Engineer: The target is cytochrome c from Phaeovulum sp., possibly just one domain of it: MLFAACFTALSATTVVAAPGGSAATAWFTEAQADQGQRTFVANCVACHGTSMYSIFRRYATAERYFNFISGSMPKHLPGSLPEPEYLGIVAFMLRTTGFPAGETALTSERVLLRQIHPADGLAK

The starting binder is a nanobody, numbered sequentially along its chain: EVQLVESGGGLVQAGESLRLSCAASGSLAGADIVGWYRQPPGKQREGVAAIYKDGKLSYAESVKGRFAISKANAKNTVYLQMNSLRPEDTAVYYCKVFLSGRNYWGQGTQVTVSS

Analyst: The structures and binding effects are all predicted rather than measured, and could be mistaken.

Engineer: Tighter or looser binding after I33S+K56E?

Analyst: Looser, by prediction. The binder's Ile33, in CDR1, rests against the target's Ser72 and Pro78, while Lys56 in CDR2 has no consistent partner. The variant cannot be placed reliably on the target. Serine may offer too little nonpolar surface for the proline ring, but the charge reversal could also contribute. The starting design remains the template, meaning the best design so far.

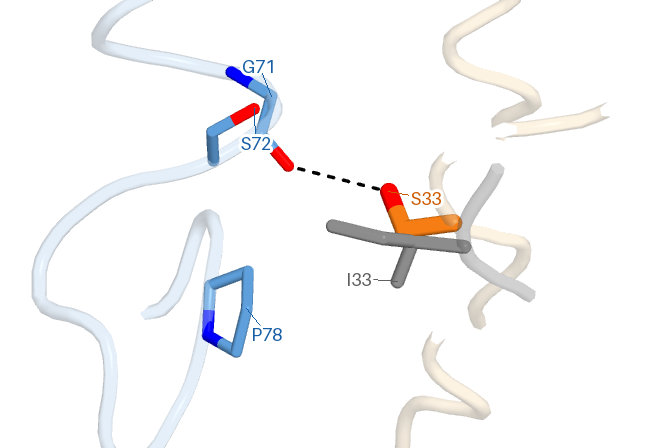
I33S near the target's Gly71, Ser72 and Pro78, with the old side chain gray, the new one orange and target residues blue. The close-ups each come from a single predicted structure, whose polar contacts are dashed; some don't hold up in repeat predictions, and the text doesn't count them.

Engineer: Does the I33L variant weaken or strengthen the association?

Analyst: It is predicted to weaken it, and no dependable pose emerges. Leucine matches isoleucine in size and greasiness but branches one carbon farther from the backbone. That suggests shape matters beside the target's Ser72 and Pro78.

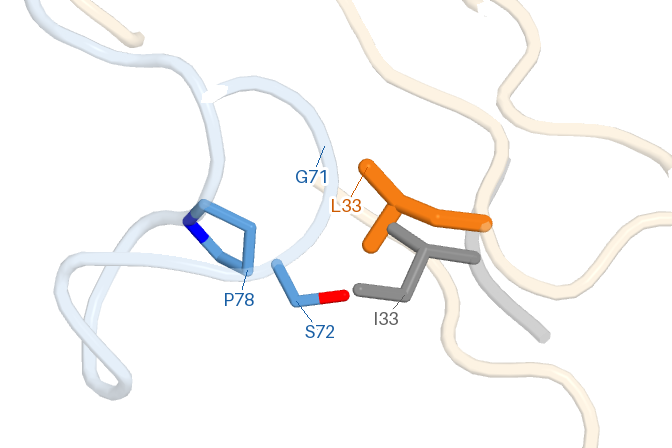
I33L beside the target's Gly71, Ser72 and Pro78.

Engineer: What would you expect from I33H+A50F?

Analyst: Expect weaker binding. The binder's Ile33 and Ala50, the latter in CDR2, both touch the target's Pro78. With rings at both positions, the binder's placement becomes uncertain. Crowding around the proline is plausible, though neither swap can be singled out.

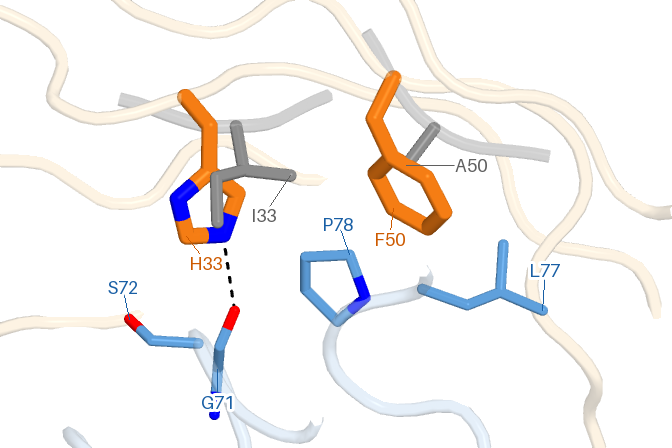
I33H+A50F with the target's Gly71, Ser72, Leu77 and Pro78.

Engineer: Tell me whether R102D leaves binding better or worse than the template's.

Analyst: Better, as modelled. The binder's Arg102, in CDR3, sits near the target's Arg110, positive against positive. Aspartate instead forms salt bridges with Arg110 and Arg64 and a hydrogen bond with Asn67, which the binder's Phe98 now touches too. The target's negative Glu63 is nearby, but the two arginines appear to outweigh it. This variant becomes the template.

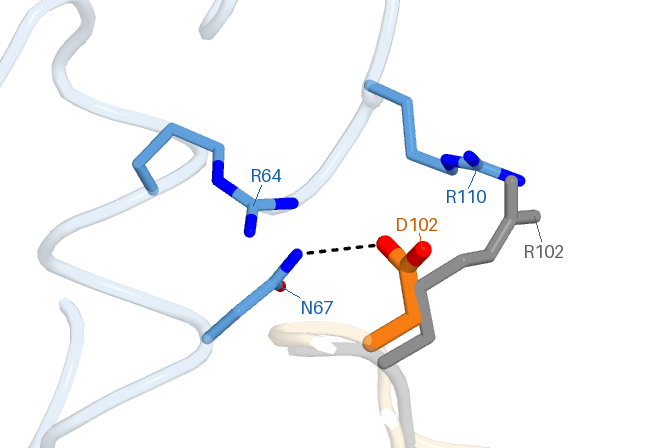
R102D with the target's Arg64, Asn67 and Arg110.

Engineer: After F98I, how well does this binder bind?

Analyst: Far less well, the prediction says. The binder's Phe98, in CDR3, lies across Asn67, Phe68, Gly71 and Ser72 on a target helix. Glycine has no side chain, so it leaves room for a flat ring to lie close. Branched isoleucine probably cannot cover that surface, and the variant has no convincing pose.

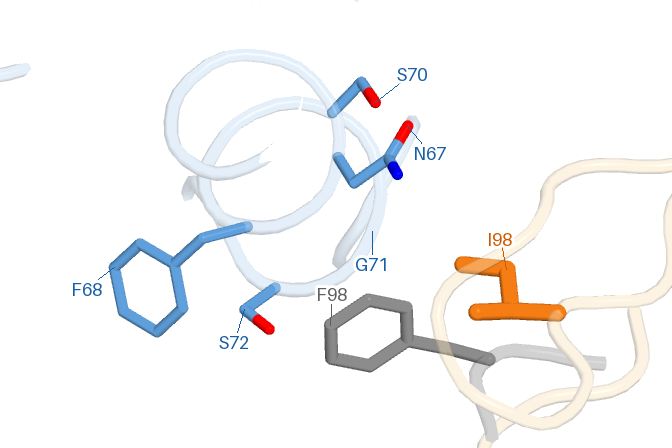
F98I against the target's Asn67, Phe68, Ser70, Gly71 and Ser72.

Engineer: Tighter or looser with S58A+N103L?

Analyst: Predicted to be much looser. The binder's Ser58, in CDR2, hydrogen-bonds to the backbone of the target's His76 and touches Leu77. Asn103, in CDR3, bonds to the target's Ser70 and the backbone of Asn67. Neither new side chain can make hydrogen bonds, and the docking becomes unreliable. This variant alone cannot show which loss matters.

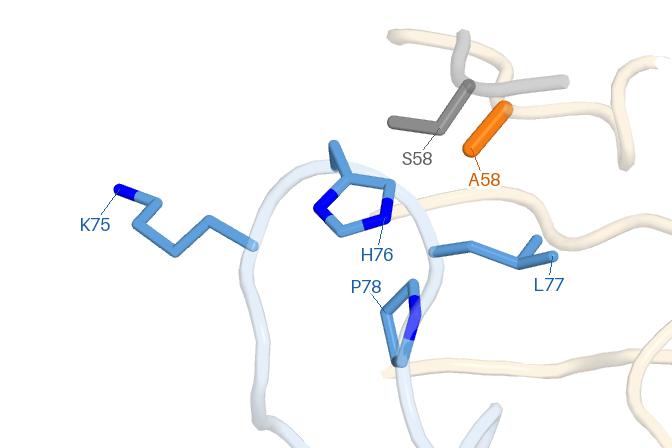
S58A near the target's Lys75, His76, Leu77 and Pro78.

Engineer: Does I33V+S58A weaken or strengthen the association?

Analyst: It strengthens the modelled association, and both swaps enter the template. Valine keeps isoleucine's early branch and its contacts with the target's Ser72 and Pro78. Ala58 gives up the His76 bond but still meets Leu77. The binder's Tyr52 also gains a bond to the target's Ser72 backbone and contact with Lys75. Perhaps the smaller side chains let the surfaces settle together, though the credit cannot be divided. Since Ala58 is tolerated here, N103L looks the likelier cause of the previous loss.

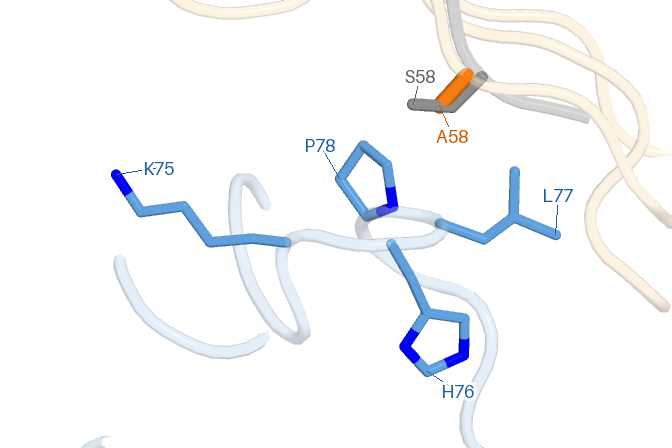
S58A alongside the target's Lys75, His76, Leu77 and Pro78.

Engineer: What would you expect if K96N were applied?

Analyst: Expect much weaker binding. The binder's Lys96, at the base of CDR3, donates a hydrogen bond to the backbone of the target's Ser70. Asparagine can donate too, but it is uncharged and probably too short to reach. No trustworthy pose results.

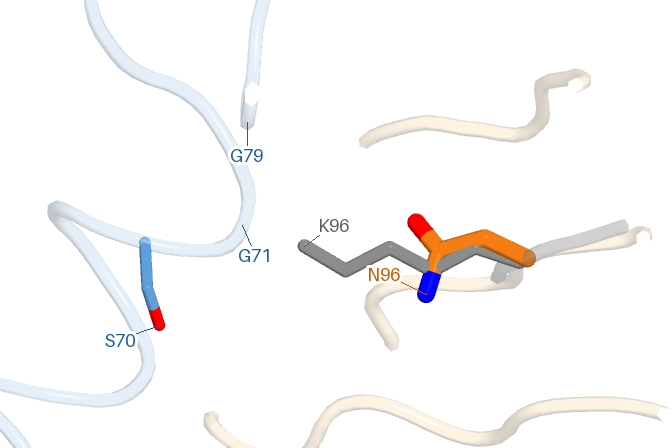
K96N laid onto the earlier design's pose, with the target's Ser70, Gly71 and Gly79.

Engineer: Does F98Y leave binding better or worse?

Analyst: Neither; predicted binding looks about equal. Tyrosine covers the same target residues, Asn67, Phe68, Gly71 and Ser72, and its hydroxyl gains no hydrogen bond. The ring seems to be what counts. The template keeps Phe98.

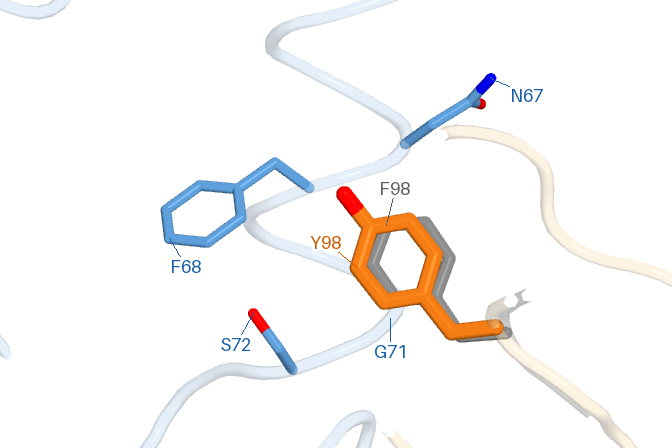
F98Y against the target's Asn67, Phe68, Gly71 and Ser72.

Engineer: How well does the binder bind after A50P?

Analyst: Far less well in the prediction, with no clear placement. Ala50 offers just a methyl group to the target's Pro78. Proline is bulkier, restricts the backbone and lacks an amide hydrogen, so it may disturb the binder strand that supports this contact.

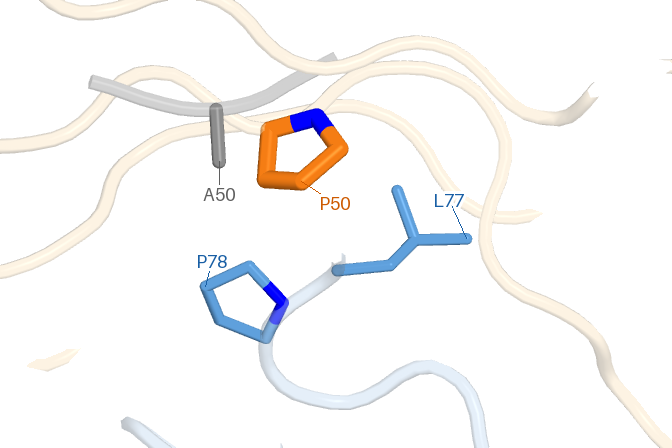
A50P near the target's Leu77 and Pro78.

Engineer: Tighter or looser after A58N?

Analyst: Much looser, as computed. The binder's Asn58 hydrogen-bonds to the backbone of the target's Lys75 and touches His76, but the Leu77 contact disappears. Both serine and alanine keep that contact, so a small residue against the leucine may be worth more than a new hydrogen bond.

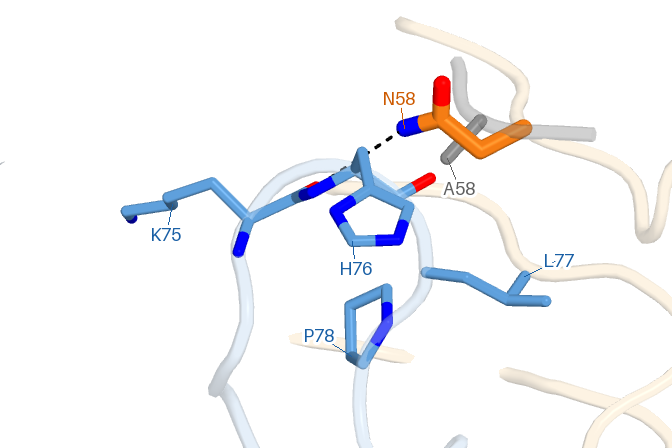
A58N with the target's Lys75, His76, Leu77 and Pro78.

Engineer: Does the S100A variant weaken or strengthen the association?

Analyst: It is predicted to do neither. The binder's Ser100, in CDR3, bonds through its backbone to the target's Arg64, whereas alanine only grazes that residue. The binder's Asp102 also loses its salt bridge to Arg110. The contacts do not explain why these losses cost so little. Ser100 stays.

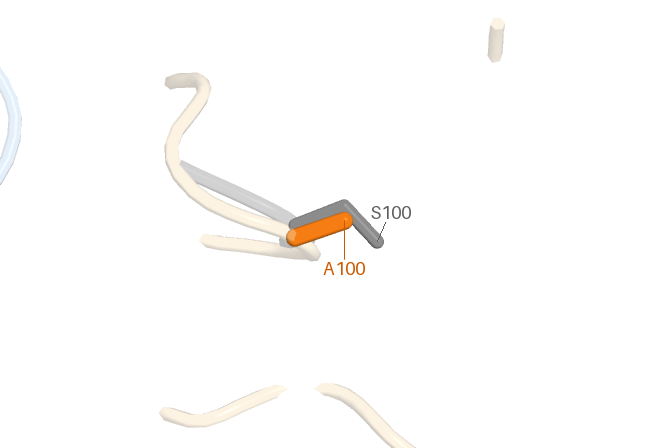
S100A, with no target residue close enough to be drawn.

Engineer: What would you expect from S100G?

Analyst: Expect roughly unchanged binding. Glycine preserves the backbone hydrogen bond to the target's Arg64, which needs no side chain. Together with the alanine result, this suggests the serine hydroxyl contributes little. The template is unchanged.

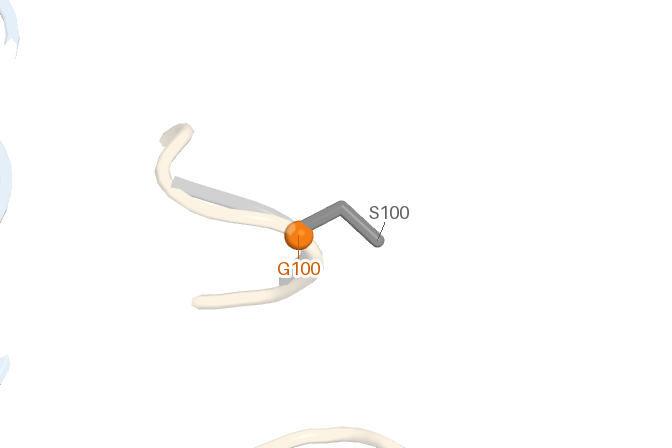
S100G, with no target residue near enough to appear.

Engineer: Tell me whether Y52K makes binding better or worse.

Analyst: Better, by prediction, so Lys52 joins the template. In CDR2, Tyr52 bonds to the backbones of the target's Ser72 and Lys75 and leans on Lys75 and Pro78. Lysine keeps only the Lys75 bond and the Pro78 contact, and the binder's Ala50 largely loses touch with Pro78. A flexible chain ending in a charged amine may suit that backbone oxygen, but the contacts alone do not account for the gain.

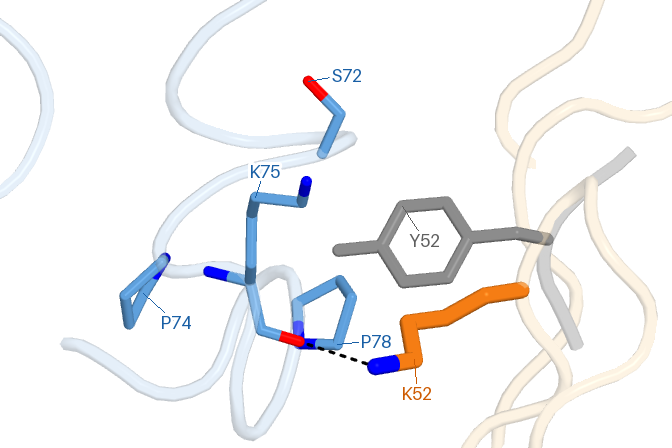
Y52K with the target's Ser72, Pro74, Lys75 and Pro78.

Engineer: After F98N, how well does it bind?

Analyst: Far less well than the template, as modelled, and its position on the target is unresolved. Small, polar asparagine presumably cannot replace the ring over the target's Asn67, Phe68, Gly71 and Ser72. Of the residues tried here, only the aromatic ones hold that patch.

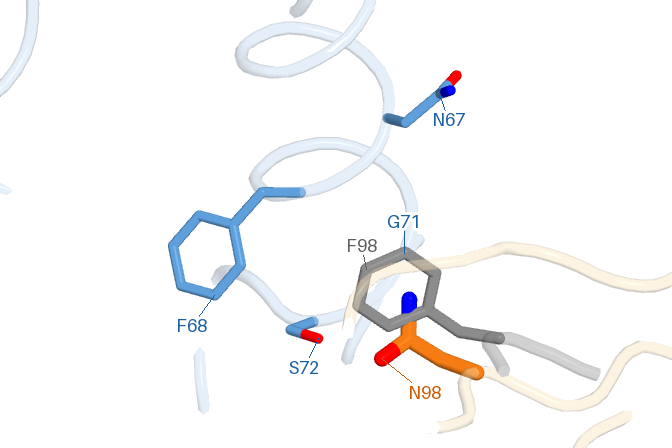
F98N near the target's Asn67, Phe68, Gly71 and Ser72.

Engineer: Tighter or looser with A50L?

Analyst: Predicted to be much looser. The binder's Ala50 now only brushes the target's Leu77 and Pro78, which might look like a gap to fill, yet leucine yields no credible pose. Every variant with a larger residue here fares worse, which suggests there is little spare room.

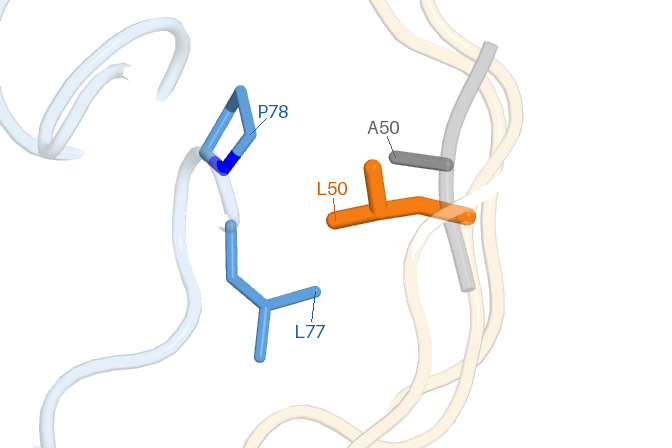
A50L beside the target's Leu77 and Pro78.

Engineer: Does D102P weaken or strengthen the association?

Analyst: It greatly weakens the predicted association. Proline gives up the salt bridges to the target's Arg64 and Arg110 and makes only glancing contact with Asn67. The binder's neighbouring Gly101 also loses its backbone bond to Arg64. Relief from the like charge of Glu63 does not compensate, and proline may reshape the loop as well. Asp102 stays.

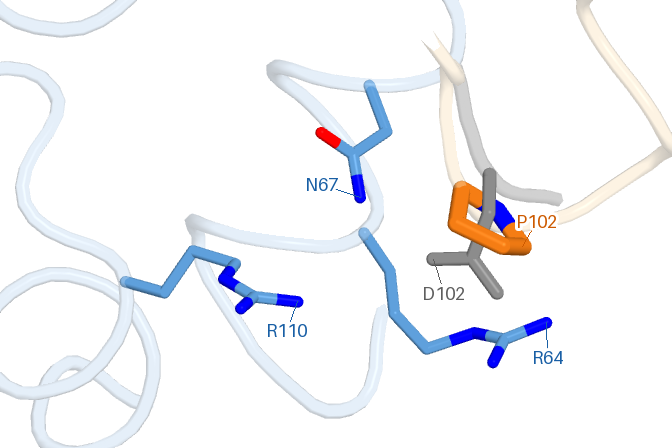
D102P with the target's Arg64, Asn67 and Arg110.

Engineer: Which design is best overall?

Analyst: The one carrying I33V+Y52K+S58A+R102D: EVQLVESGGGLVQAGESLRLSCAASGSLAGADVVGWYRQPPGKQREGVAAIKKDGKLAYAESVKGRFAISKANAKNTVYLQMNSLRPEDTAVYYCKVFLSGDNYWGQGTQVTVSS

It is predicted to bind far better than the starting design, with moderate confidence in the modelled interface.

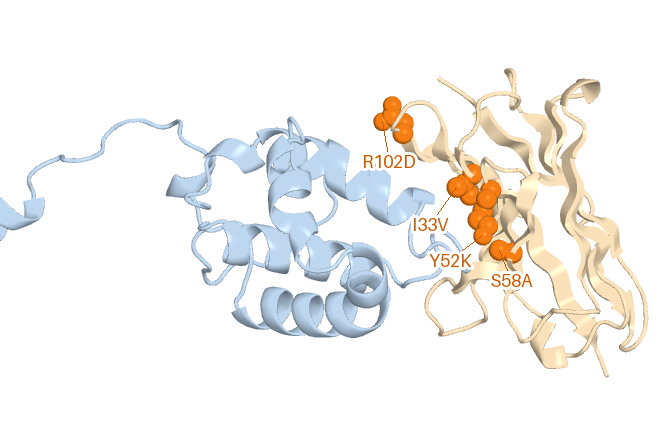
The final complex, with the target pale blue, the binder pale orange and the side chains that differ from the start as orange spheres.

Engineer: So what does this target want from a binder?

Analyst: Along the target's helix from Arg64 to Ser72, the predictions favor a flat aromatic ring at binder position 98, either phenylalanine or tyrosine, and aspartate at 102 facing Arg64 and Arg110. They also favor keeping the hydrogen bonds there: Lys96 to Ser70, Gly101's backbone to Arg64 and Asn67, and probably Asn103 to Asn67 and Ser70.

At the target's loop around Pro78, they favor a compact, early-branching residue such as valine at 33, alanine at 50, a small residue at 58 against Leu77, and lysine at 52 reaching the Lys75 backbone. The binder's framework Tyr37 contacts Pro78 and Gly79, and Gln44 meets Pro82, though neither is varied. Position 100 tolerates all the small residues tried.

The predictions argue against arginine or proline at 102, losing the ring at 98, shortening Lys96, leucine at 33, and extra bulk at 50 or 58, even when it brings a new hydrogen bond.